Antibody Fv variants against sterile alpha motif domain-containing protein 12-like

The target is sterile alpha motif domain-containing protein 12-like from Clupeocephala, possibly a single domain of it, with this sequence: MSLPKRVSLWTMEDVFDWVKEKHPYQKSVLQLAIVKHDISGPPLLMMGEHQLERMGVKGEHLQDILLDILRLRVQEKLENINIFSGEGFYSLLLKR

Its site is mostly helical, with adjoining loops, and mixes hydrophobic and charged side chains. The binder is an antibody Fv that starts as: VH: EVQLVESGGGLVQPGRSLRLSCTASGFTLSGEFMSWVRQAPGKGLEWVAEIIKNKNLYHTEYAESVKGRFTISRDDSKSIVYLQMNSLRTEDTALYYCTRDDVGEDDEGRLVYIGMGVWGKGTTVTVSS VL: DIQMTQSPSSVSASVGDRVTITCRASQSIGDNLNWYQQKPGKAPKLLIYAASSLLSGVPSRFSGSGSGTDFTLTISSLQPEDFASYFCQQTVGDPRTFGGGTKVEME

In silico complex, binder last:
């Protein structure tokens, strides 16, 4: 079983699939925007309200999409903490 | 001028194969949503398959009625979308259209998803013994 | 799959009549519904997207309404060129399914 892929490593195809799973009512406009703007994981993490509106996201769905992007940001920050506290730190402790 | 021209239709016996071609002109296929839609004689429209592809993305979807038998593909260098139809059945008899999704922008530059705005004239497939 | 049920399957009407066609989705699709017109021997033509948005060049006698599961296409005063078949399509699910069609005939 492979580990879940970090959002900062997501390809456009990963973002495409994420939208299909999480936001089916906005799937067509979001997938179009992903293709037109080359939206992979890193650009997705930077999306705010203004960017989503410019991409055609309807207001009734806007807060749900923003919340899910916030969840992705939190997930990515937690992965950064795990890297700094993981194998490198453990290896240093064992050399003692 | 944006155009789609289908070819490759014909009369075939059940169980045989055909490959349809859709030649696109006036636009670049890469990054466009392309579909096949069919219409049996005197019947309604049935979505068959779709494809979107660029250098970092490849997605296809199929109607359940054709899954495992039909394959959509494309050659961006030749600007052609293909539909490979294997194990043909009499129920596959139809006029087959190639389509492209249209997109637009409003006055503020926001993307607008429109729908299947570009259609070819279709190519007829008749599956009969 | 999201099923689209269109009614009536046909309607006989005269020039000047108001014609109403309905489309019902098997589950909520928001406003993700398109309407197409198809004249005999021709490819379909998109008229309305997002339930109610008319494409440029489509006459104002056409209108669309509805959201969720129930949608309506209305032709306020039928013209000779409007005798055609009309199809709805949902754009939420995979596959993006069409309704069965409504044939509007001269009588």
């Amino acid at each position: 079983m492979s580990l879940p892929k970090r959002v900062s490593l997501w390809t456009m195809e990963d973002v495409f699939d994420w939208v299909k799973e999480k936001h089916p009512y906005q799937k067509s406009v979001l997938q179009l925007a992903i293709v037109k703007h080359d939206i992979s994981g890193p650009p997705l993490l930077m999306m705010g309200e203004h960017q989503l509106e410019r991409m055609g996201v309807k207001g009734e769905h806007l807060q749900d999409i923003l919340l899910d992007i916030l969840r992705l940001r939190v997930q990515e920050k937690l992965e950064n903490i795990n890297i700094f506290s993981g194998e490198g730190f453990y290896s240093l402790l064992l050399k003692r | 001028e944006v155009q789609l021209v289908e070819s490759g239709g014909g009369l075939v016996q059940p169980g045989r194969s055909l490959r349809l071609s859709c030649t696109a002109s006036g636009f670049t296929l890469s990054g466009e949503f392309m579909s096949w839609v069919r219409q049996a004689p005197g019947k309604g429209l049935e979505w068959v398959a779709e494809i979107i592809k660029n250098k970092n993305l490849y997605h296809t979807e199929y109607a359940e009625s054709v899954k495992g038998r039909f394959t959509i593909s494309r050659d961006d260098s030749k600007s052609i979308v293909y539909l490979q139809m294997n194990s043909l059945r009499t129920e596959d008899t139809a006029l087959y259209y190639c389509t492209r999704d249209d997109v637009g922008e409003d006055d503020e530059g926001r993307l607008v998803y429109i729908g299947m705005g570009v259609w070819g004239k279709g190519t007829t497939v008749t599956v009969s013994s | 799959d999201i099923q689209m049920t269109q009614s009536p399957s046909s309607v006989s009407a005269s020039v000047g009549d108001r014609v109403t066609i309905t489309c019902r989705a098997s589950q909520s699709i928001g406003d993700n519904l398109n309407w197409y017109q198809q004249k005999p021997g021709k490819a379909p033509k998109l008229l309305i997207y997002a339930a109610s948005s008319l494409l440029s060049g489509v006459p104002s006698r056409f209108s669309g309404s509805g959201s969720g599961t129930d949608f309506t296409l209305t032709i306020s005063s039928l013209q000779p060129e409007d005798f055609a078949s009309y199809f709805c399509q949902q754009t939420v699910g995979d596959p993006r399914t069409f309704g069965g069609g409504t044939k509007v005939e001269m009588e």

Numbering is sequential along each chain. The target's helices contribute hydrophobic residues such as Met12, Phe16, Leu32 and Val35, along with charged Glu13, Lys20 and Lys27, while its loops supply Tyr25 and Lys58. All structures and binding effects here are computed predictions, not experimental measurements. Each design is made from and compared with the reference, the best design so far, which at first is the starting Fv.

Here is what heavy-chain Leu111Trp with light-chain Asp31Gln does to this binder: it sharply lowers predicted affinity. In the reference, Leu111 in CDR-H3 rests against target Ala33 and Met55 and shares a backbone hydrogen bond with target Arg54, while Asp31 in CDR-L1 forms a salt bridge with target Lys58. The variant cannot be placed reliably on the target. Tryptophan may be too bulky and glutamine lacks the charge, but their effects cannot be separated.

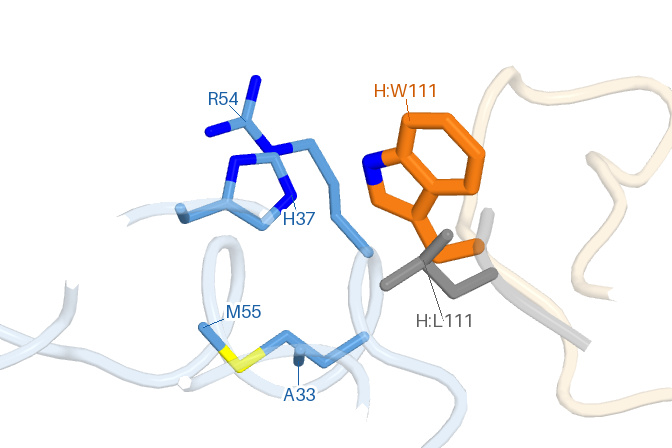
Heavy-chain Leu111Trp is shown with the old side chain in gray, the new one in orange, and target Ala33, His37, Arg54 and Met55 in blue. These views use one predicted model apiece and draw its polar contacts as dashes; the text counts only contacts that most of the models share.

Heavy-chain Asn54Ile is expected to leave the binder holding the target far less tightly. This CDR-H2 asparagine only grazes target Met12 and Val35, yet with isoleucine no dependable binding arrangement emerges. Such slight contacts do not explain the loss, though the loop may need asparagine for its shape.

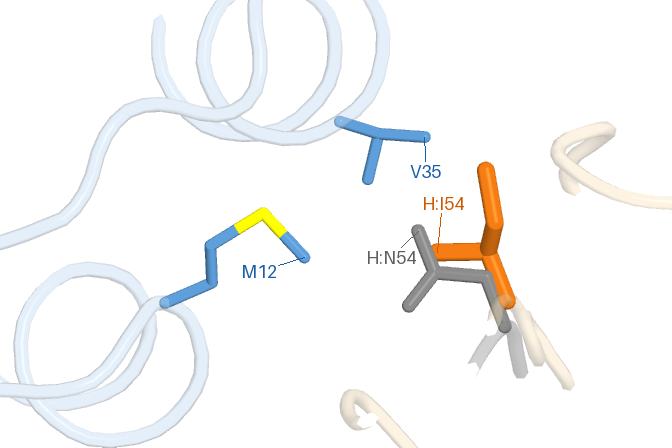
Heavy-chain Asn54Ile is shown with target Met12 and Val35.

Looking at heavy-chain Leu57Gly, the predicted binding verdict is strongly unfavorable. Leu57 in CDR-H2 lies against target Met12, Glu13 and Phe16, and with glycine the position of the Fv becomes uncertain. Removing the side chain probably uncovers this largely hydrophobic patch and may also loosen the loop.

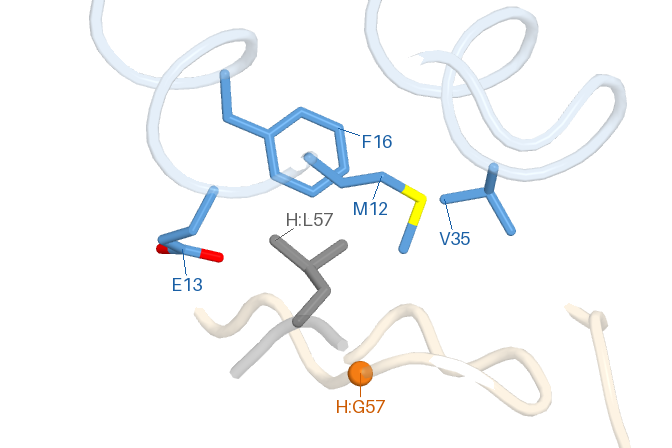
Heavy-chain Leu57Gly is shown with target Met12, Glu13, Phe16 and Val35.

What heavy-chain Phe33Leu does to this binder is raise its predicted affinity. The CDR-H1 phenylalanine sits against target Phe16, whereas leucine just brushes target Leu32. Elsewhere, heavy-chain Glu105 gains a salt bridge with target Lys36, and heavy-chain Val103 loses its packing against target Leu32. The smaller side chain may let the neighboring loops settle more comfortably, although this exchange of contacts gives no clear cause. This design becomes the reference.

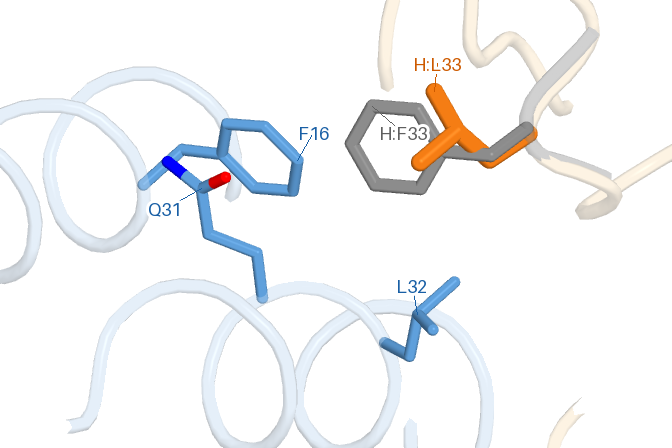
Heavy-chain Phe33Leu is shown with target Phe16, Gln31 and Leu32.

Heavy-chain Tyr58Pro is predicted to leave the Fv binding much less tightly. Tyr58 in CDR-H2 makes only glancing contact with target Glu13, and proline makes no lasting contact. Heavy-chain Ile52 and Leu57 lose their packing against target Phe16, while heavy-chain Leu33 and Ile52 settle against target Leu32. Proline restricts the backbone and lacks an amide hydrogen, so it plausibly distorts the segment that presents those side chains to Phe16.

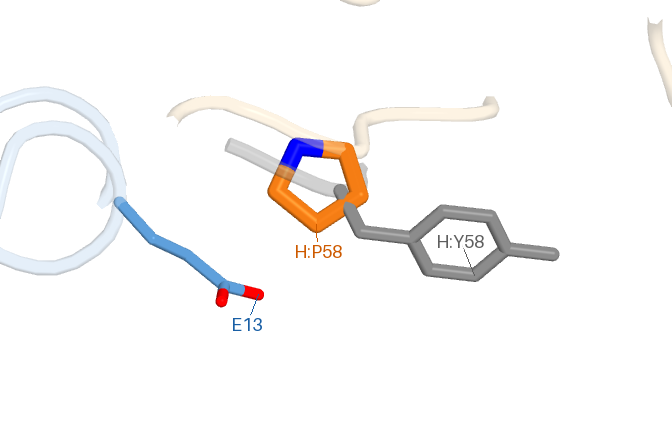
Heavy-chain Tyr58Pro is shown with target Glu13.

For light-chain Asp94Ala, the computed verdict on binding is strongly unfavorable. Asp94 in CDR-L3 forms salt bridges with target Lys20 and Lys27, and the alanine variant yields no trustworthy complex. A methyl group cannot balance those positive charges, which is the likely reason for the loss.

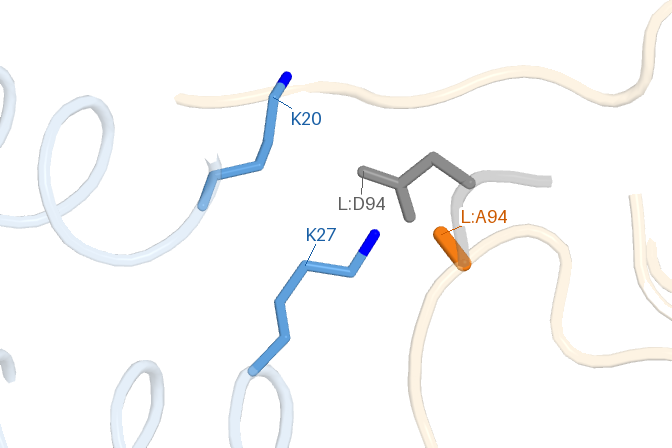
Light-chain Asp94Ala is shown with target Lys20 and Lys27.

Together, heavy-chain Leu33Ile and light-chain Asn32Leu greatly lower this binder's predicted affinity. In the reference, Leu33 lightly touches target Leu32, and Asn32 in CDR-L1 hydrogen-bonds to the backbone of target Tyr25. The variant has no reliable placement. A leucine side chain cannot make that hydrogen bond, and isoleucine's branching near the backbone may fit poorly in CDR-H1, so either substitution or both could be responsible.

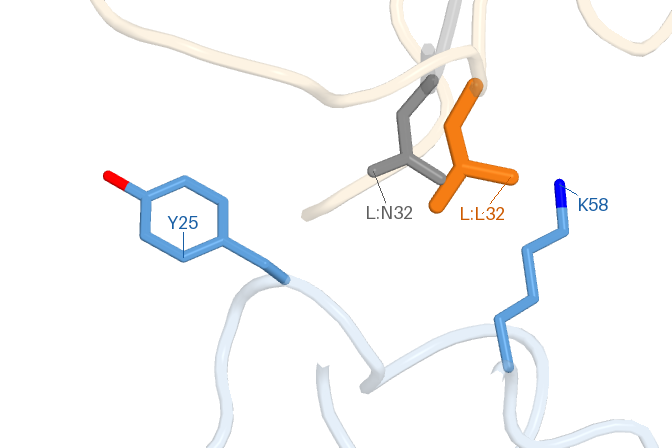
Light-chain Asn32Leu is shown with target Tyr25 and Lys58.

Heavy-chain Leu57Arg is expected to leave the binder attached far more weakly. Leucine's packing against target Met12, Glu13 and Phe16 gives way to a complex too uncertain to interpret. Arginine could in principle pair with Glu13, but a long, charged side chain seems a poor replacement beside the methionine and phenylalanine.

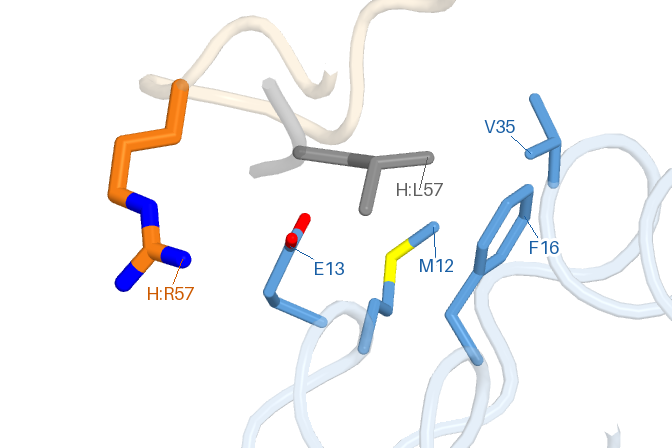
Heavy-chain Leu57Arg is shown laid onto the earlier design's pose, with target Met12, Glu13, Phe16 and Val35.

Looking at heavy-chain Glu32Ser, the predicted binding verdict is about neutral. Neither residue at this CDR-H1 position keeps in contact with the target, which suggests that the negative charge matters little here. The reference keeps its glutamate.

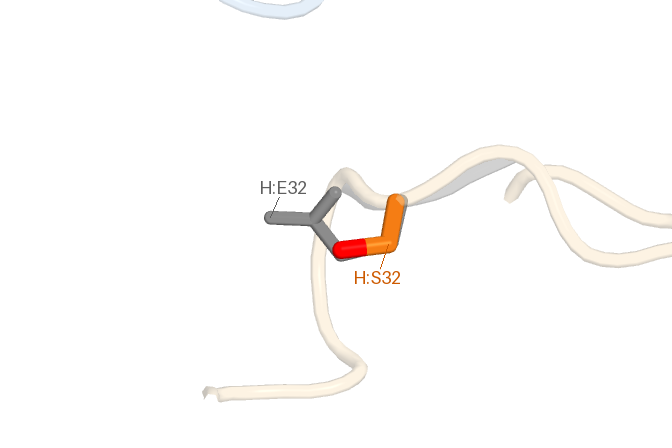
Heavy-chain Glu32Ser is shown, with no target residue close enough to draw.

Here is what heavy-chain Ile114Leu does: it raises predicted affinity. Neither side chain at this CDR-H3 position steadily touches the target, and the salt bridge between heavy-chain Glu105 and target Lys36 disappears. The contacts therefore do not explain the gain. One possibility is that moving the side chain's branch point improves how the loop sits within the Fv. This design, which also carries heavy-chain Phe33Leu, becomes the reference.

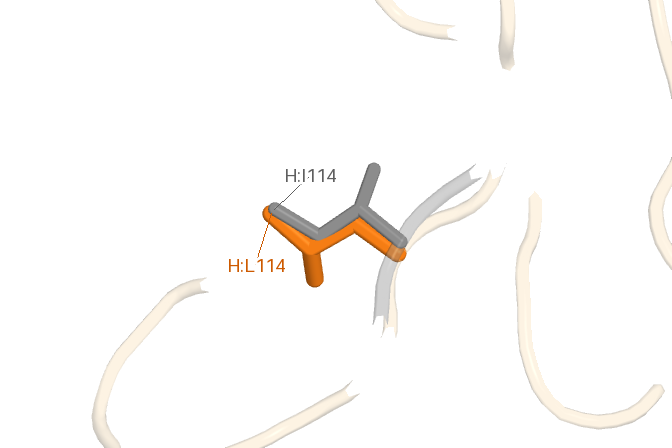
Heavy-chain Ile114Leu is shown, with no target residue within drawing range.

Light-chain Asn32Met is predicted to leave the Fv binding less tightly. The hydrogen bond to the backbone of target Tyr25 is replaced by faint contact with target Tyr25 and Ser28. Heavy-chain Val103 regains its packing against target Leu32, but this apparently does not compensate. Since this substitution comes alone, it is more direct evidence that a small polar side chain suits the position.

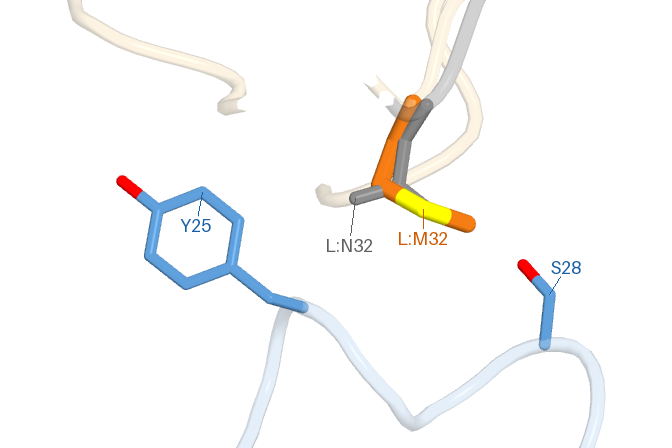
Light-chain Asn32Met is shown with target Tyr25 and Ser28.

For heavy-chain Leu57Lys with heavy-chain Tyr58Asp, the modelled verdict is strongly unfavorable. Lys57 lies against target Glu13 and forms a salt bridge with it, but gives up leucine's packing against target Met12 and Phe16. Asp58 loses tyrosine's light touch on Glu13. The Fv also shifts, bringing heavy-chain Leu33 and Ile52 against target Leu32, and heavy-chain Asn54 against target Phe16. Heavy-chain Tyr113 no longer packs against target Ser28, and light-chain Ser28 and Asn32 lose their hydrogen bonds to target Tyr25. The new salt bridge seems too little return for this disruption, though neither substitution can be blamed alone.

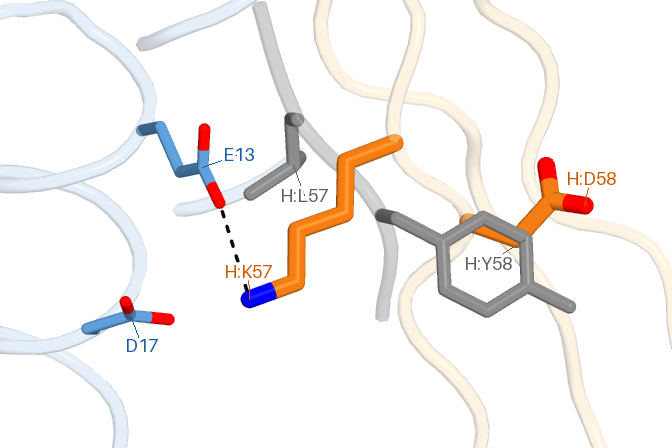
Heavy-chain Leu57Lys and Tyr58Asp are shown with target Glu13 and Asp17, with the old binder laid onto the new pose.

Heavy-chain Gly104Asp keeps this binder's predicted affinity essentially unchanged. Neither glycine nor aspartate at this CDR-H3 position makes persistent contact with the target, so there appears to be room for the added charge but no partner for it. The substitution is not carried forward.

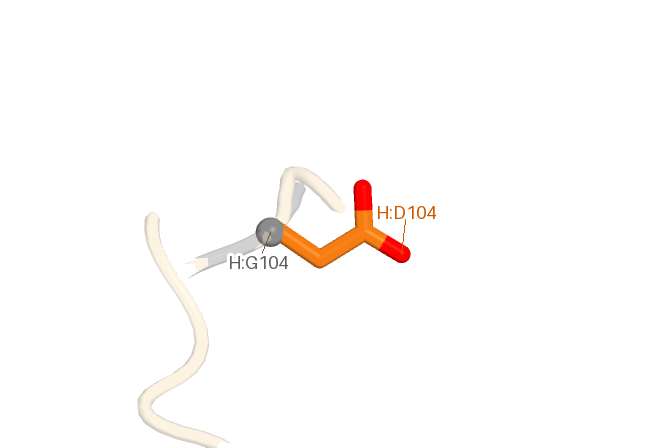
Heavy-chain Gly104Asp is shown, with no target residue near enough to include.

Heavy-chain Val112Ile is expected to leave the Fv binding about as tightly as before. Both residues at this CDR-H3 position skim target Val29, and the extra carbon seems to add no useful packing. The reference keeps valine.

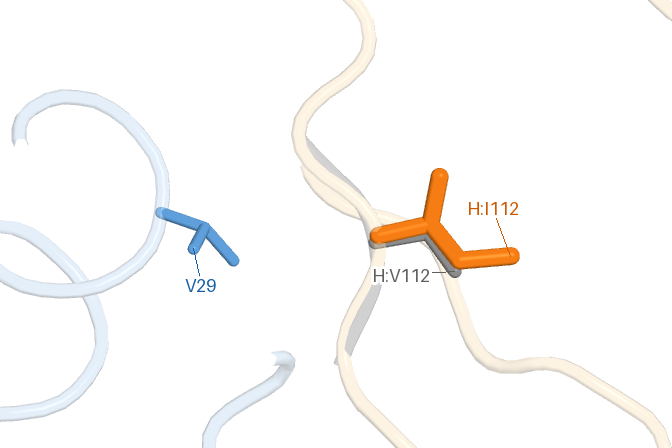
Heavy-chain Val112Ile is shown with target Val29.

Looking at heavy-chain Ile52Ala, the predicted binding verdict is strongly unfavorable. Ile52 in CDR-H2 nestles against target Phe16 and Val35, and with alanine no convincing bound arrangement is found. Alanine is probably too short to span those side chains, leaving a gap in the hydrophobic part of the interface.

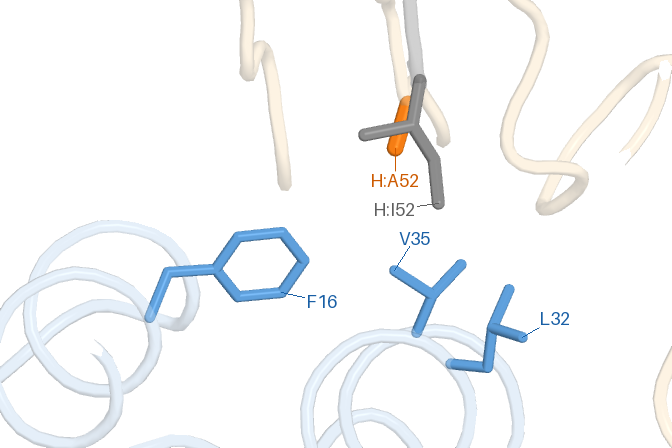
Heavy-chain Ile52Ala is shown with target Phe16, Leu32 and Val35.

Here is what heavy-chain Val103Ile with light-chain Ile29Leu does to this binder: it raises predicted affinity. In CDR-H3, Val103 scarcely reaches target Leu32, whereas the longer isoleucine packs against it. In CDR-L1, residue 29 stays in marginal contact with target Tyr25 before and after. The added hydrophobic packing is a plausible explanation, but neither substitution is tested alone, so the gain belongs to the pair. Both are carried forward.

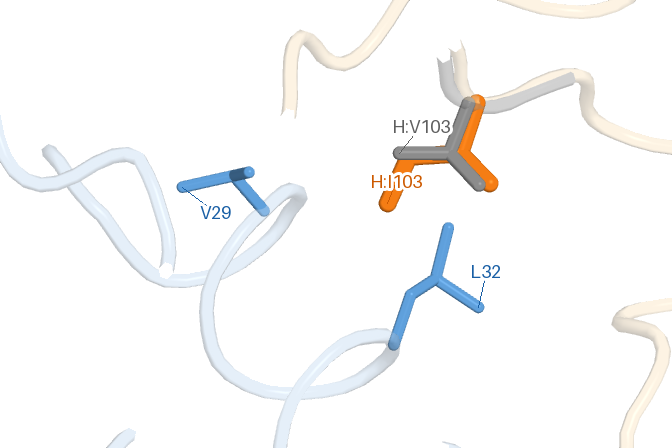
Heavy-chain Val103Ile is shown with target Val29 and Leu32.

The best design overall combines heavy-chain Phe33Leu, Val103Ile and Ile114Leu with light-chain Ile29Leu. It is predicted to bind far better than the starting Fv, and its interface is modelled with confidence. Its sequence is: VH: EVQLVESGGGLVQPGRSLRLSCTASGFTLSGELMSWVRQAPGKGLEWVAEIIKNKNLYHTEYAESVKGRFTISRDDSKSIVYLQMNSLRTEDTALYYCTRDDIGEDDEGRLVYLGMGVWGKGTTVTVSS VL: DIQMTQSPSSVSASVGDRVTITCRASQSLGDNLNWYQQKPGKAPKLLIYAASSLLSGVPSRFSGSGSGTDFTLTISSLQPEDFASYFCQQTVGDPRTFGGGTKVEME

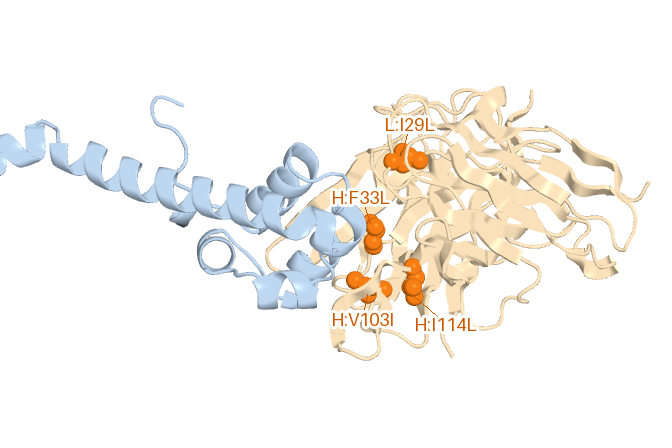
The whole final complex is shown with the target in pale blue, the binder in pale orange, and the side chains that differ from the start as orange spheres.

Against this target, the predictions favor aliphatic side chains on the hydrophobic helical surface. Heavy-chain Ile52 and Leu57 between them cover target Met12, Phe16 and Val35, supported by heavy-chain Asn56 and His59, while heavy-chain Leu33, Ile103 and Tyr113 gather around target Leu32. Heavy-chain Arg110 and Leu111 extend the interface to target Glu53, Arg54 and Met55.

The favored design also meets the target's lysines with acidic residues: light-chain Asp94 pairs with Lys20 and Lys27, heavy-chain framework Glu61 with Lys20, and light-chain Asp31 with Lys58. Of these, only Asp94 is tested alone. At light-chain position 32, the predictions prefer asparagine, which can hydrogen-bond to the backbone of target Tyr25.

They argue against shrinking heavy-chain Ile52 or Leu57, placing a positive charge at heavy-chain 57, or removing the acid at light-chain 94. Isoleucine at heavy-chain 54 and proline at heavy-chain 58 are also disfavored, so slight contact does not make a position safe to change. The predicted gains come from modest changes in hydrophobic size and shape that preserve the CDR-H2 packing and the light chain's polar contacts.